# Tuning a nanobody against a rubrerythrin domain

A glutamine near the end of the target chain marks this largely helical site, offering both side chain and backbone for hydrogen bonds. The target is a rubrerythrin diiron-binding domain-containing protein from Candidatus Methanosuratincola. All structures and binding effects here are inferred by computation, not observed.

Target: MQLGTFGAILKFASELEDAASNFYDEAAKKSSPEVQKIFSDFANASKKNKQLIERTRRMEMQEMVLEAITGIDSDNYKTDTSICAEEKKNVVKAIEIESTIKRFYEDSMGKLGFLPNVKRTLAKLAAEKQERIKRLQGL

Starting nanobody: EVQLVESGGGVVQPGGSLRLSCVASRIILRLEIVAWYRQTPGNQRDWLATILTNGRLLYADSVKGRFTVSRDNAKNTVYLQMNSLRPEDTALYYCRDLNYGYWGQGTLVTVSS

Here is the predicted structure of the unmutated complex.
Amino acid sequence: MQLGTFGAILKFASELEDAASNFYDEAAKKSSPEVQKIFSDFANASKKNKQLIERTRRMEMQEMVLEAITGIDSDNYKTDTSICAEEKKNVVKAIEIESTIKRFYEDSMGKLGFLPNVKRTLAKLAAEKQERIKRLQGL
Amino acid sequence: EVQLVESGGGVVQPGGSLRLSCVASRIILRLEIVAWYRQTPGNQRDWLATILTNGRLLYADSVKGRFTVSRDNAKNTVYLQMNSLRPEDTALYYCRDLNYGYWGQGTLVTVSS
């Protein structure tokens, strides 16, 4: 689906963070103590990211920015969030999920220069995803 | 358009070995985190092995001890060494760049007498 407005982009961002949170909550239940702690931390962080995204969307909608956006299609950012029995498969899936979300934020930042507050929020979120990927590689 | 290319597939007898290669079609794509998958007709792709940025190796239990992943940074190439091949290893083998999610088109491995 083409995401033609900043509101549509941020709504999809919220859905991605929600899906990541759900993946981490469920994967943590099947994980060794070290992995469980990290997955639980990431689930909680994704919930906070969703809240930040939703607040940002509400604040910027008050200004009624109508500039059309092209080149962002939600179908390019799909991930497999199903839970595997093998812990190593879930760690690899986590890396895939976070890399996809990071790429979505980076691509979206490139389209939102006319909204510098939104762009800065997406840059912060992308950096947080990169840090998650680094921590996941340590497992 | 950035793509990955697998090569090295072929026909081999049970107990044999093959080495698959994974390269990026464009030089700008550095292969840092690469995973190998395989797929049989009618099934989802099955994860086999991953090499991480720091060089750590992760293997699915089904291939541990038989398959080895390596990377040659100078050639920007990732390899999958497959030893002690069995008929059930017959599949289409894919590499995937996990930083950007690019897939290759696959290389066919057939293990039969």

Numbering runs sequentially along each chain, without an antibody scheme. Replacements are always in the binder, and each step is compared with the baseline, the best design so far.

## Step 1

What does Y100R, in CDR3, do?

Prediction: It stabilizes the complex and becomes the baseline. Like the tyrosine, the arginine hydrogen-bonds to target Arg103 through its backbone. Binder Tyr59 loses its bond to target Lys88, and binder Leu98 its contacts with target Ile95 and Ser99, so the contacts do not explain the gain.

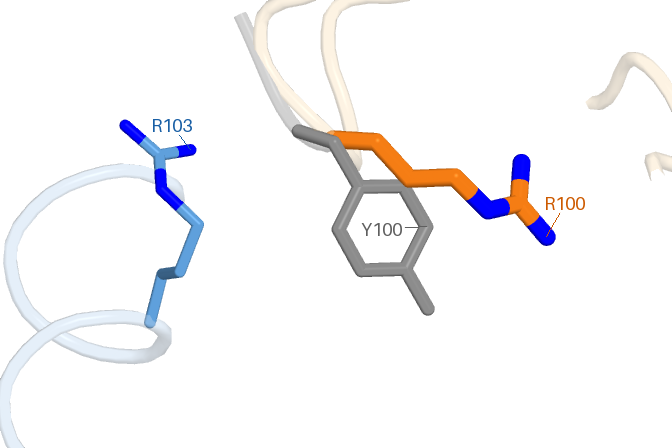
Y100R near target Arg103, with the old side chain gray, the new one orange and target residues blue. Here and below, any dashes link polar atoms that lie close in one sampled model; the description keeps to bonds found in a majority of the models.

## Step 2

How does I33F+T53S, spanning CDR1 and CDR2, fare?

Prediction: The pair greatly destabilizes the complex and is dropped. Where Ile33 packs against target Gln137, phenylalanine meets target Ile95. Binder Ser53 keeps a hydrogen bond to Gln137 but lacks threonine's backbone bond. A looser hold on the glutamine may outweigh binder Asp61's added salt bridge to target Lys88.

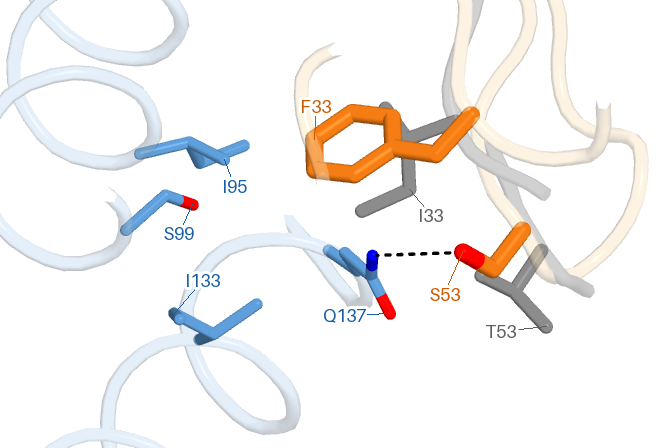
I33F+T53S with target Ile95, Ser99, Ile133 and Gln137.

## Step 3

What happens with T53S+L98F?

Prediction: The complex is stabilized, and both replacements carry forward. Binder Ser53 preserves threonine's bonding to target Gln137, and binder Asn54 adds a bond to that glutamine's backbone. In CDR3, phenylalanine extends leucine's packing from target Glu96 to Val92 and Ile95. Covering these nonpolar residues may help, though neither replacement is isolated.

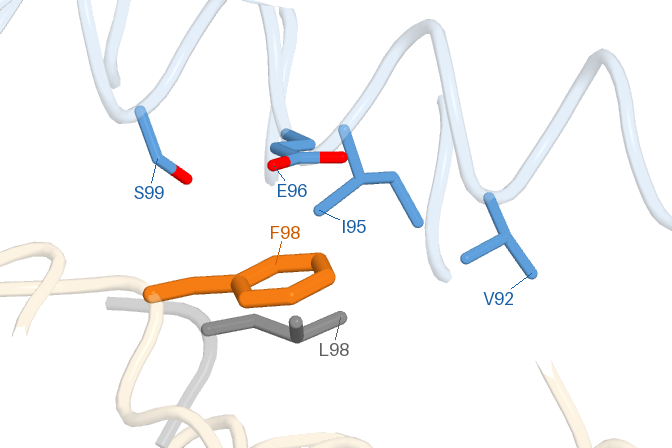
L98F with target Val92, Ile95, Glu96 and Ser99.

## Step 4

What is the effect of I33F+L52Y?

Prediction: It is strongly destabilizing, and the baseline stays. Binder Phe33 spreads beyond target Ile95 to Ile133 and Gln137, while binder Tyr52 packs on Gln137 as leucine does. However, binder Ser53 and Asn54 lose their hydrogen bonds to that glutamine, suggesting that the rings crowd CDR2 out of position.

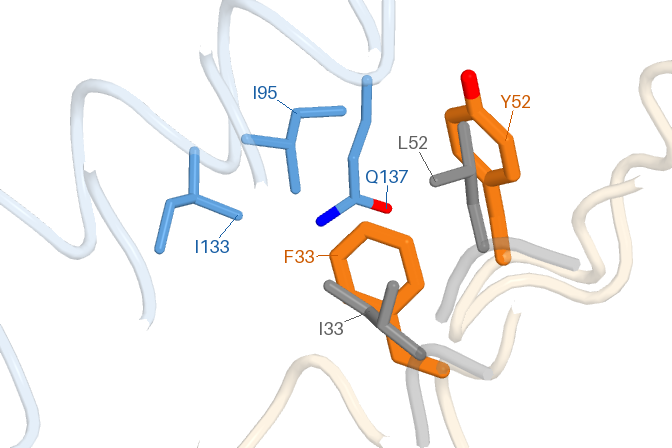
I33F+L52Y with target Ile95, Ile133 and Gln137.

## Step 5

How does N99L, in CDR3, affect the complex?

Prediction: It destabilizes the complex and is not kept. The asparagine only grazes target Lys102 and Arg103, and the leucine only grazes target Ser99 and Arg103. Binder Arg96 gains packing on target Glu96, leaving no clear cause for the decline.

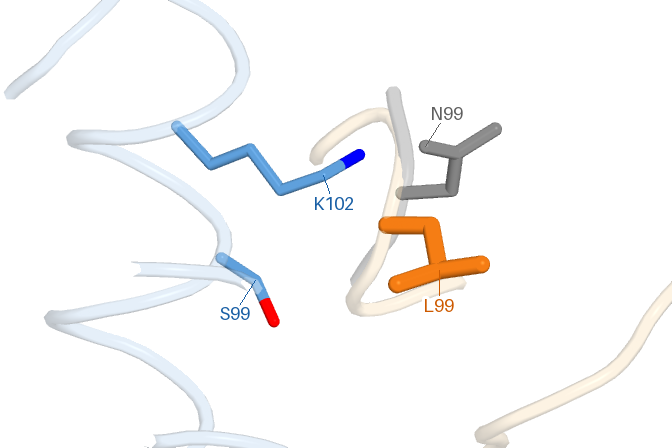
N99L with target Ser99 and Lys102.

## Step 6

What comes of L57T+F98L+N99L?

Prediction: Together they stabilize the complex and form the new baseline. Binder position 57, in CDR2, has no lasting target contact either way. Binder Leu98 only brushes the helix that phenylalanine packs against, but binder Leu99 gains a backbone hydrogen bond to target Arg103. Since N99L alone is unfavorable, its effect seems to depend on the accompanying replacements.

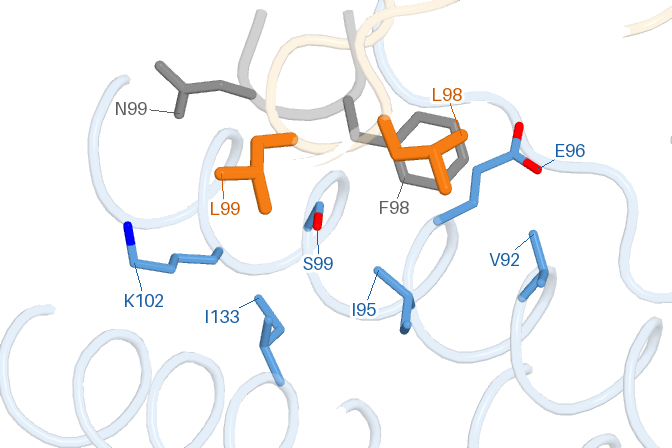
F98L+N99L with target Val92, Ile95, Glu96, Ser99, Lys102 and Ile133.

## Step 7

How does CDR2 respond to R56M+L58Q?

Prediction: The complex is severely destabilized, with no reliable binding arrangement, and the pair is discarded. In the baseline, binder Arg56 hydrogen-bonds to the backbone of target Gln137 and Leu139, which methionine's side chain cannot mimic. Binder Leu58 only skims target Lys88 and Val92, so losing the arginine is the likelier cause.

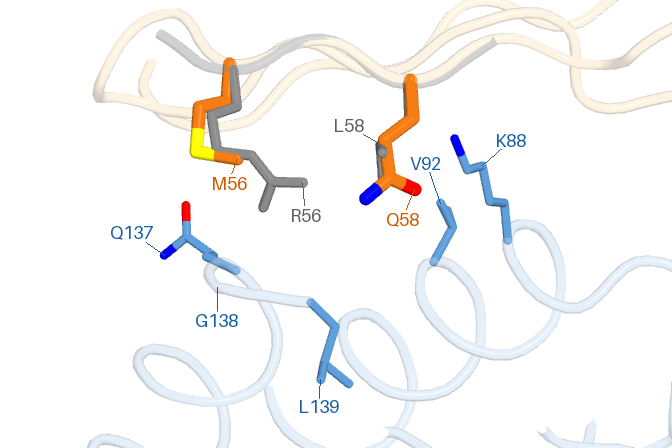
R56M+L58Q laid onto the earlier design's pose, with target Lys88, Val92, Gln137, Gly138 and Leu139.

## Step 8

What follows from L52F+R96I+R100I?

Prediction: Stability falls sharply, no dependable pose emerges, and the baseline stands. The original residues pack on target Gln137, form a salt bridge with target Glu96 and bond to target Arg103, respectively. Isoleucine cannot pair with the glutamate's charge, a plausible cost, though any of the replacements could contribute.

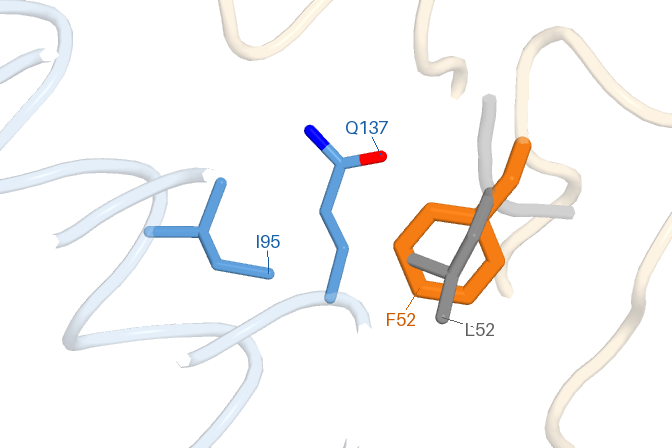
L52F with target Ile95 and Gln137.

## Step 9

Where does L52Y+L98Q lead?

Prediction: It greatly destabilizes the complex and is set aside. Binder Tyr52 adds packing on target Ile95. Binder Gln98 turns leucine's light contacts into packing on Ile95 and a bond to target Val92's backbone. Yet binder Ser53 loses its backbone bond to target Gln137, as in step 4, again suggesting that tyrosine disturbs CDR2.

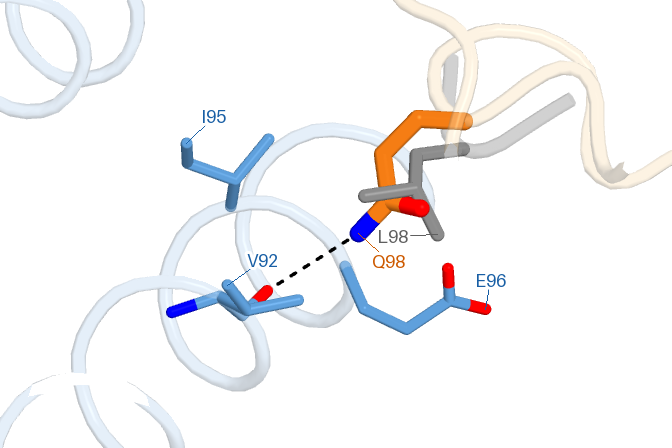
L98Q with target Val92, Ile95 and Glu96.

## Step 10

What does R56Y do alone?

Prediction: A large destabilization leaves the pose uncertain, so the arginine stays. Tyrosine probably lacks the reach and multiple hydrogen-bond donors with which arginine engages the backbone of target Gln137 and Leu139. This would also account for methionine in step 7.

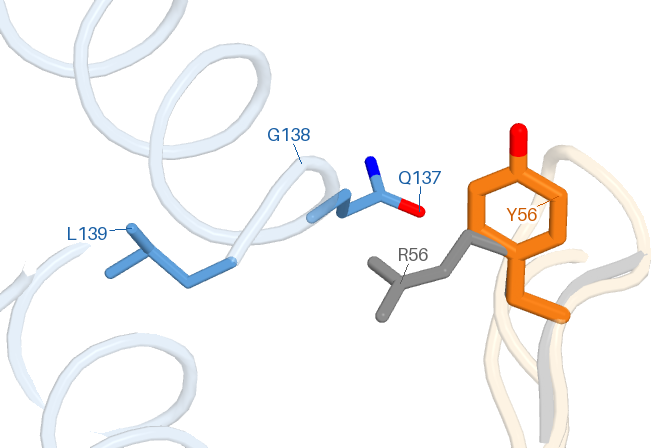
R56Y laid onto the earlier design's pose, with target Gln137, Gly138 and Leu139.

## Step 11

How does L99R fare?

Prediction: The complex becomes far less stable, and leucine is retained. Leucine's backbone bond to target Arg103 disappears, and the new arginine lies near target Lys102. Repulsion between their positive charges is a likely reason.

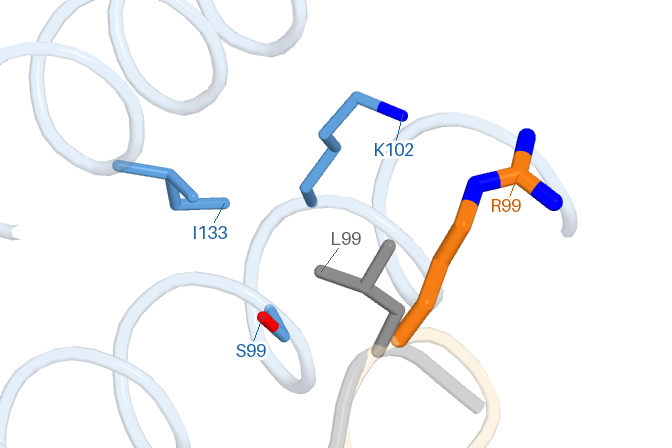
L99R with target Ser99, Lys102 and Ile133.

## Step 12

What happens with S53T+R100N+G101L?

Prediction: The combination stabilizes the complex and is carried forward. Binder Thr53 adds a side-chain hydrogen bond to target Gln137. In CDR3, Leu101 packs on target Ser99 and Thr100, where glycine only grazes target Arg103. Binder positions 99 and 100 give up their bonds to Arg103, but binder Tyr37 bonds to target Glu96, and binder Leu98 packs on Glu96 and bonds to target Ser99. CDR3 appears to fit the helix more closely, with no single replacement earning the credit.

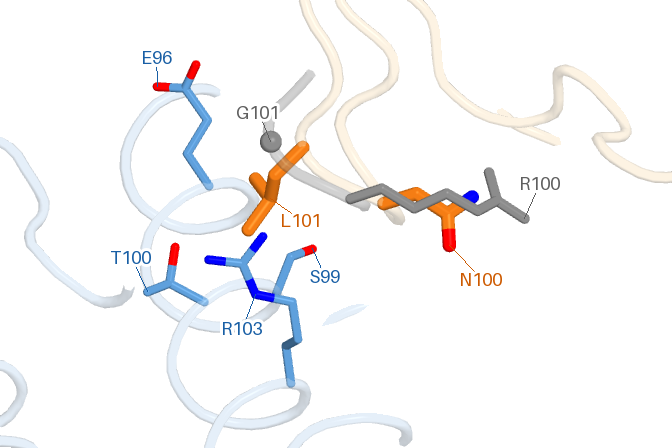
R100N+G101L with target Glu96, Ser99, Thr100 and Arg103.

## Step 13

What is the effect of I33A+L52I+R56Y?

Prediction: It heavily destabilizes the complex, gives no trustworthy pose and is dropped. All the original residues contact target Gln137: binder Ile33 and Leu52 by packing, Arg56 by hydrogen bonding. R56Y is already damaging alone, so little can be concluded about the other two.

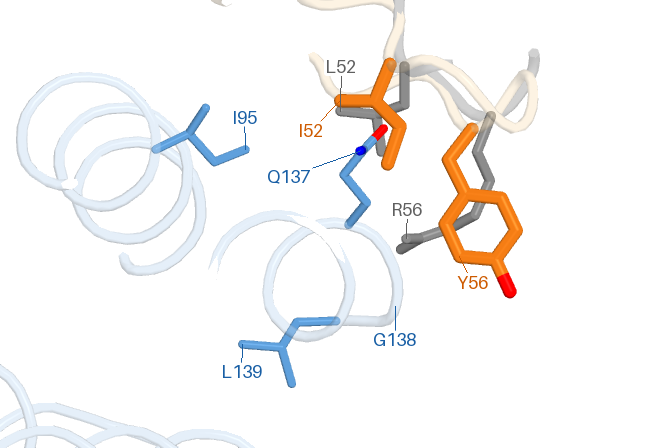
L52I+R56Y laid onto the earlier design's pose, with target Ile95, Gln137, Gly138 and Leu139.

## Step 14

What does L98F do on this baseline?

Prediction: It is strongly destabilizing, so leucine remains. The ring adds packing on target Val92 but forfeits the backbone bond to target Ser99. Binder Ile33, Leu99 and Leu101 also lose packing on target Gln137, Ile133 and Ser99, respectively. Phenylalanine is part of a gain in step 3, so its bulk may conflict specifically with the remodelled CDR3.

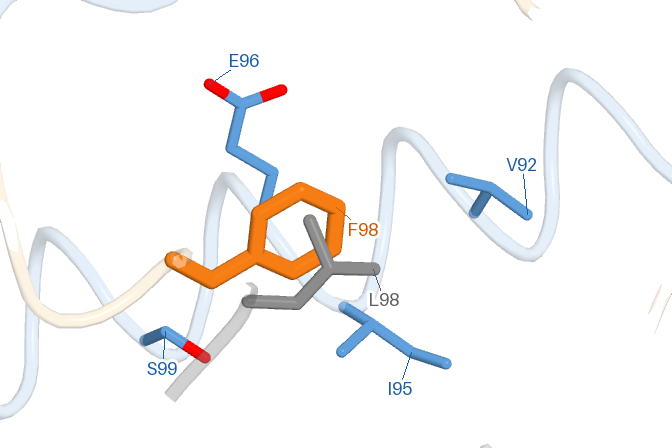
L98F with target Val92, Ile95, Glu96 and Ser99.

## Step 15

How does T53N+L98K turn out?

Prediction: The complex is greatly destabilized, its pose is unresolved, and the baseline holds. Asparagine may not reproduce binder Thr53's bonds to target Gln137, while lysine puts a charge where binder Leu98 packs on target Ile95 and Glu96. Either could be responsible.

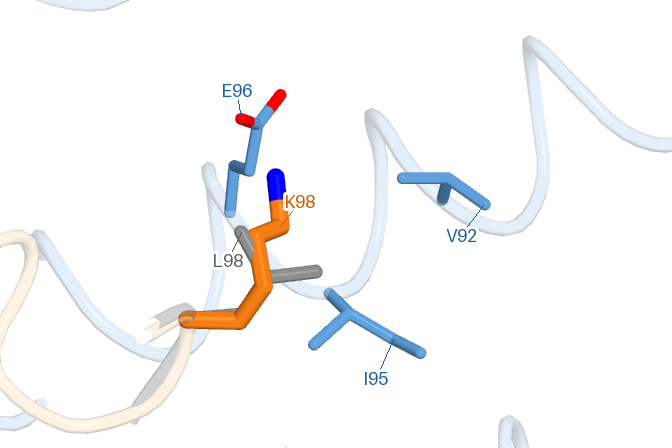
L98K laid onto the earlier design's pose, with target Val92, Ile95 and Glu96.

## The best design and its lessons

The best design comes from step 12 and differs from the start by L57T+N99L+Y100N+G101L. It is predicted to form a far more stable complex, with a confidently modelled interface.

Final nanobody: EVQLVESGGGVVQPGGSLRLSCVASRIILRLEIVAWYRQTPGNQRDWLATILTNGRTLYADSVKGRFTVSRDNAKNTVYLQMNSLRPEDTALYYCRDLLNLYWGQGTLVTVSS

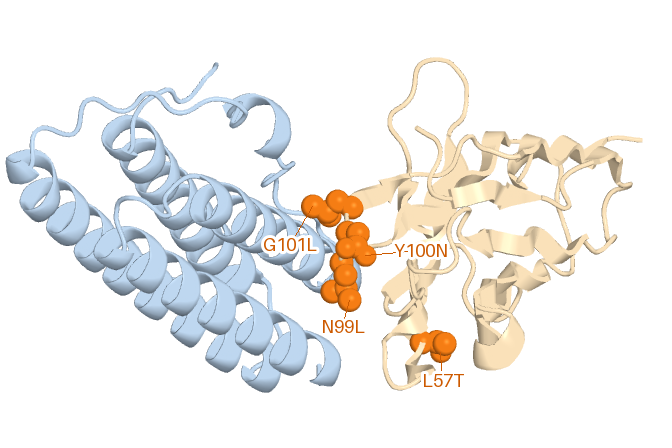
The final complex, target pale blue and binder pale orange, with side chains that differ from the start as orange spheres.

Around target Gln137, the predictions favor aliphatic packing from binder Ile33 and Leu52, a small hydroxyl side chain at binder position 53, and binder Arg56 reaching the target backbone.

Along the facing helix, the favored design pairs target Glu96 with binder Arg96 and Tyr37. Binder leucines 98, 99 and 101 cover target Ile95, Ile133, Ser99 and Thr100. In the framework, Trp47 packs on target Lys88, Lys89 and Val92, and Asp46 forms a salt bridge with Lys89, though neither is varied here.

The predictions disfavor replacing binder Arg56, placing arginine at binder position 99, and using phenylalanine at 98 in the final loop. Every variant with an aromatic ring at 33 or 52 also fares poorly, though always alongside other replacements. Extra packing appears to be a poor trade when it costs hydrogen bonds to target Gln137.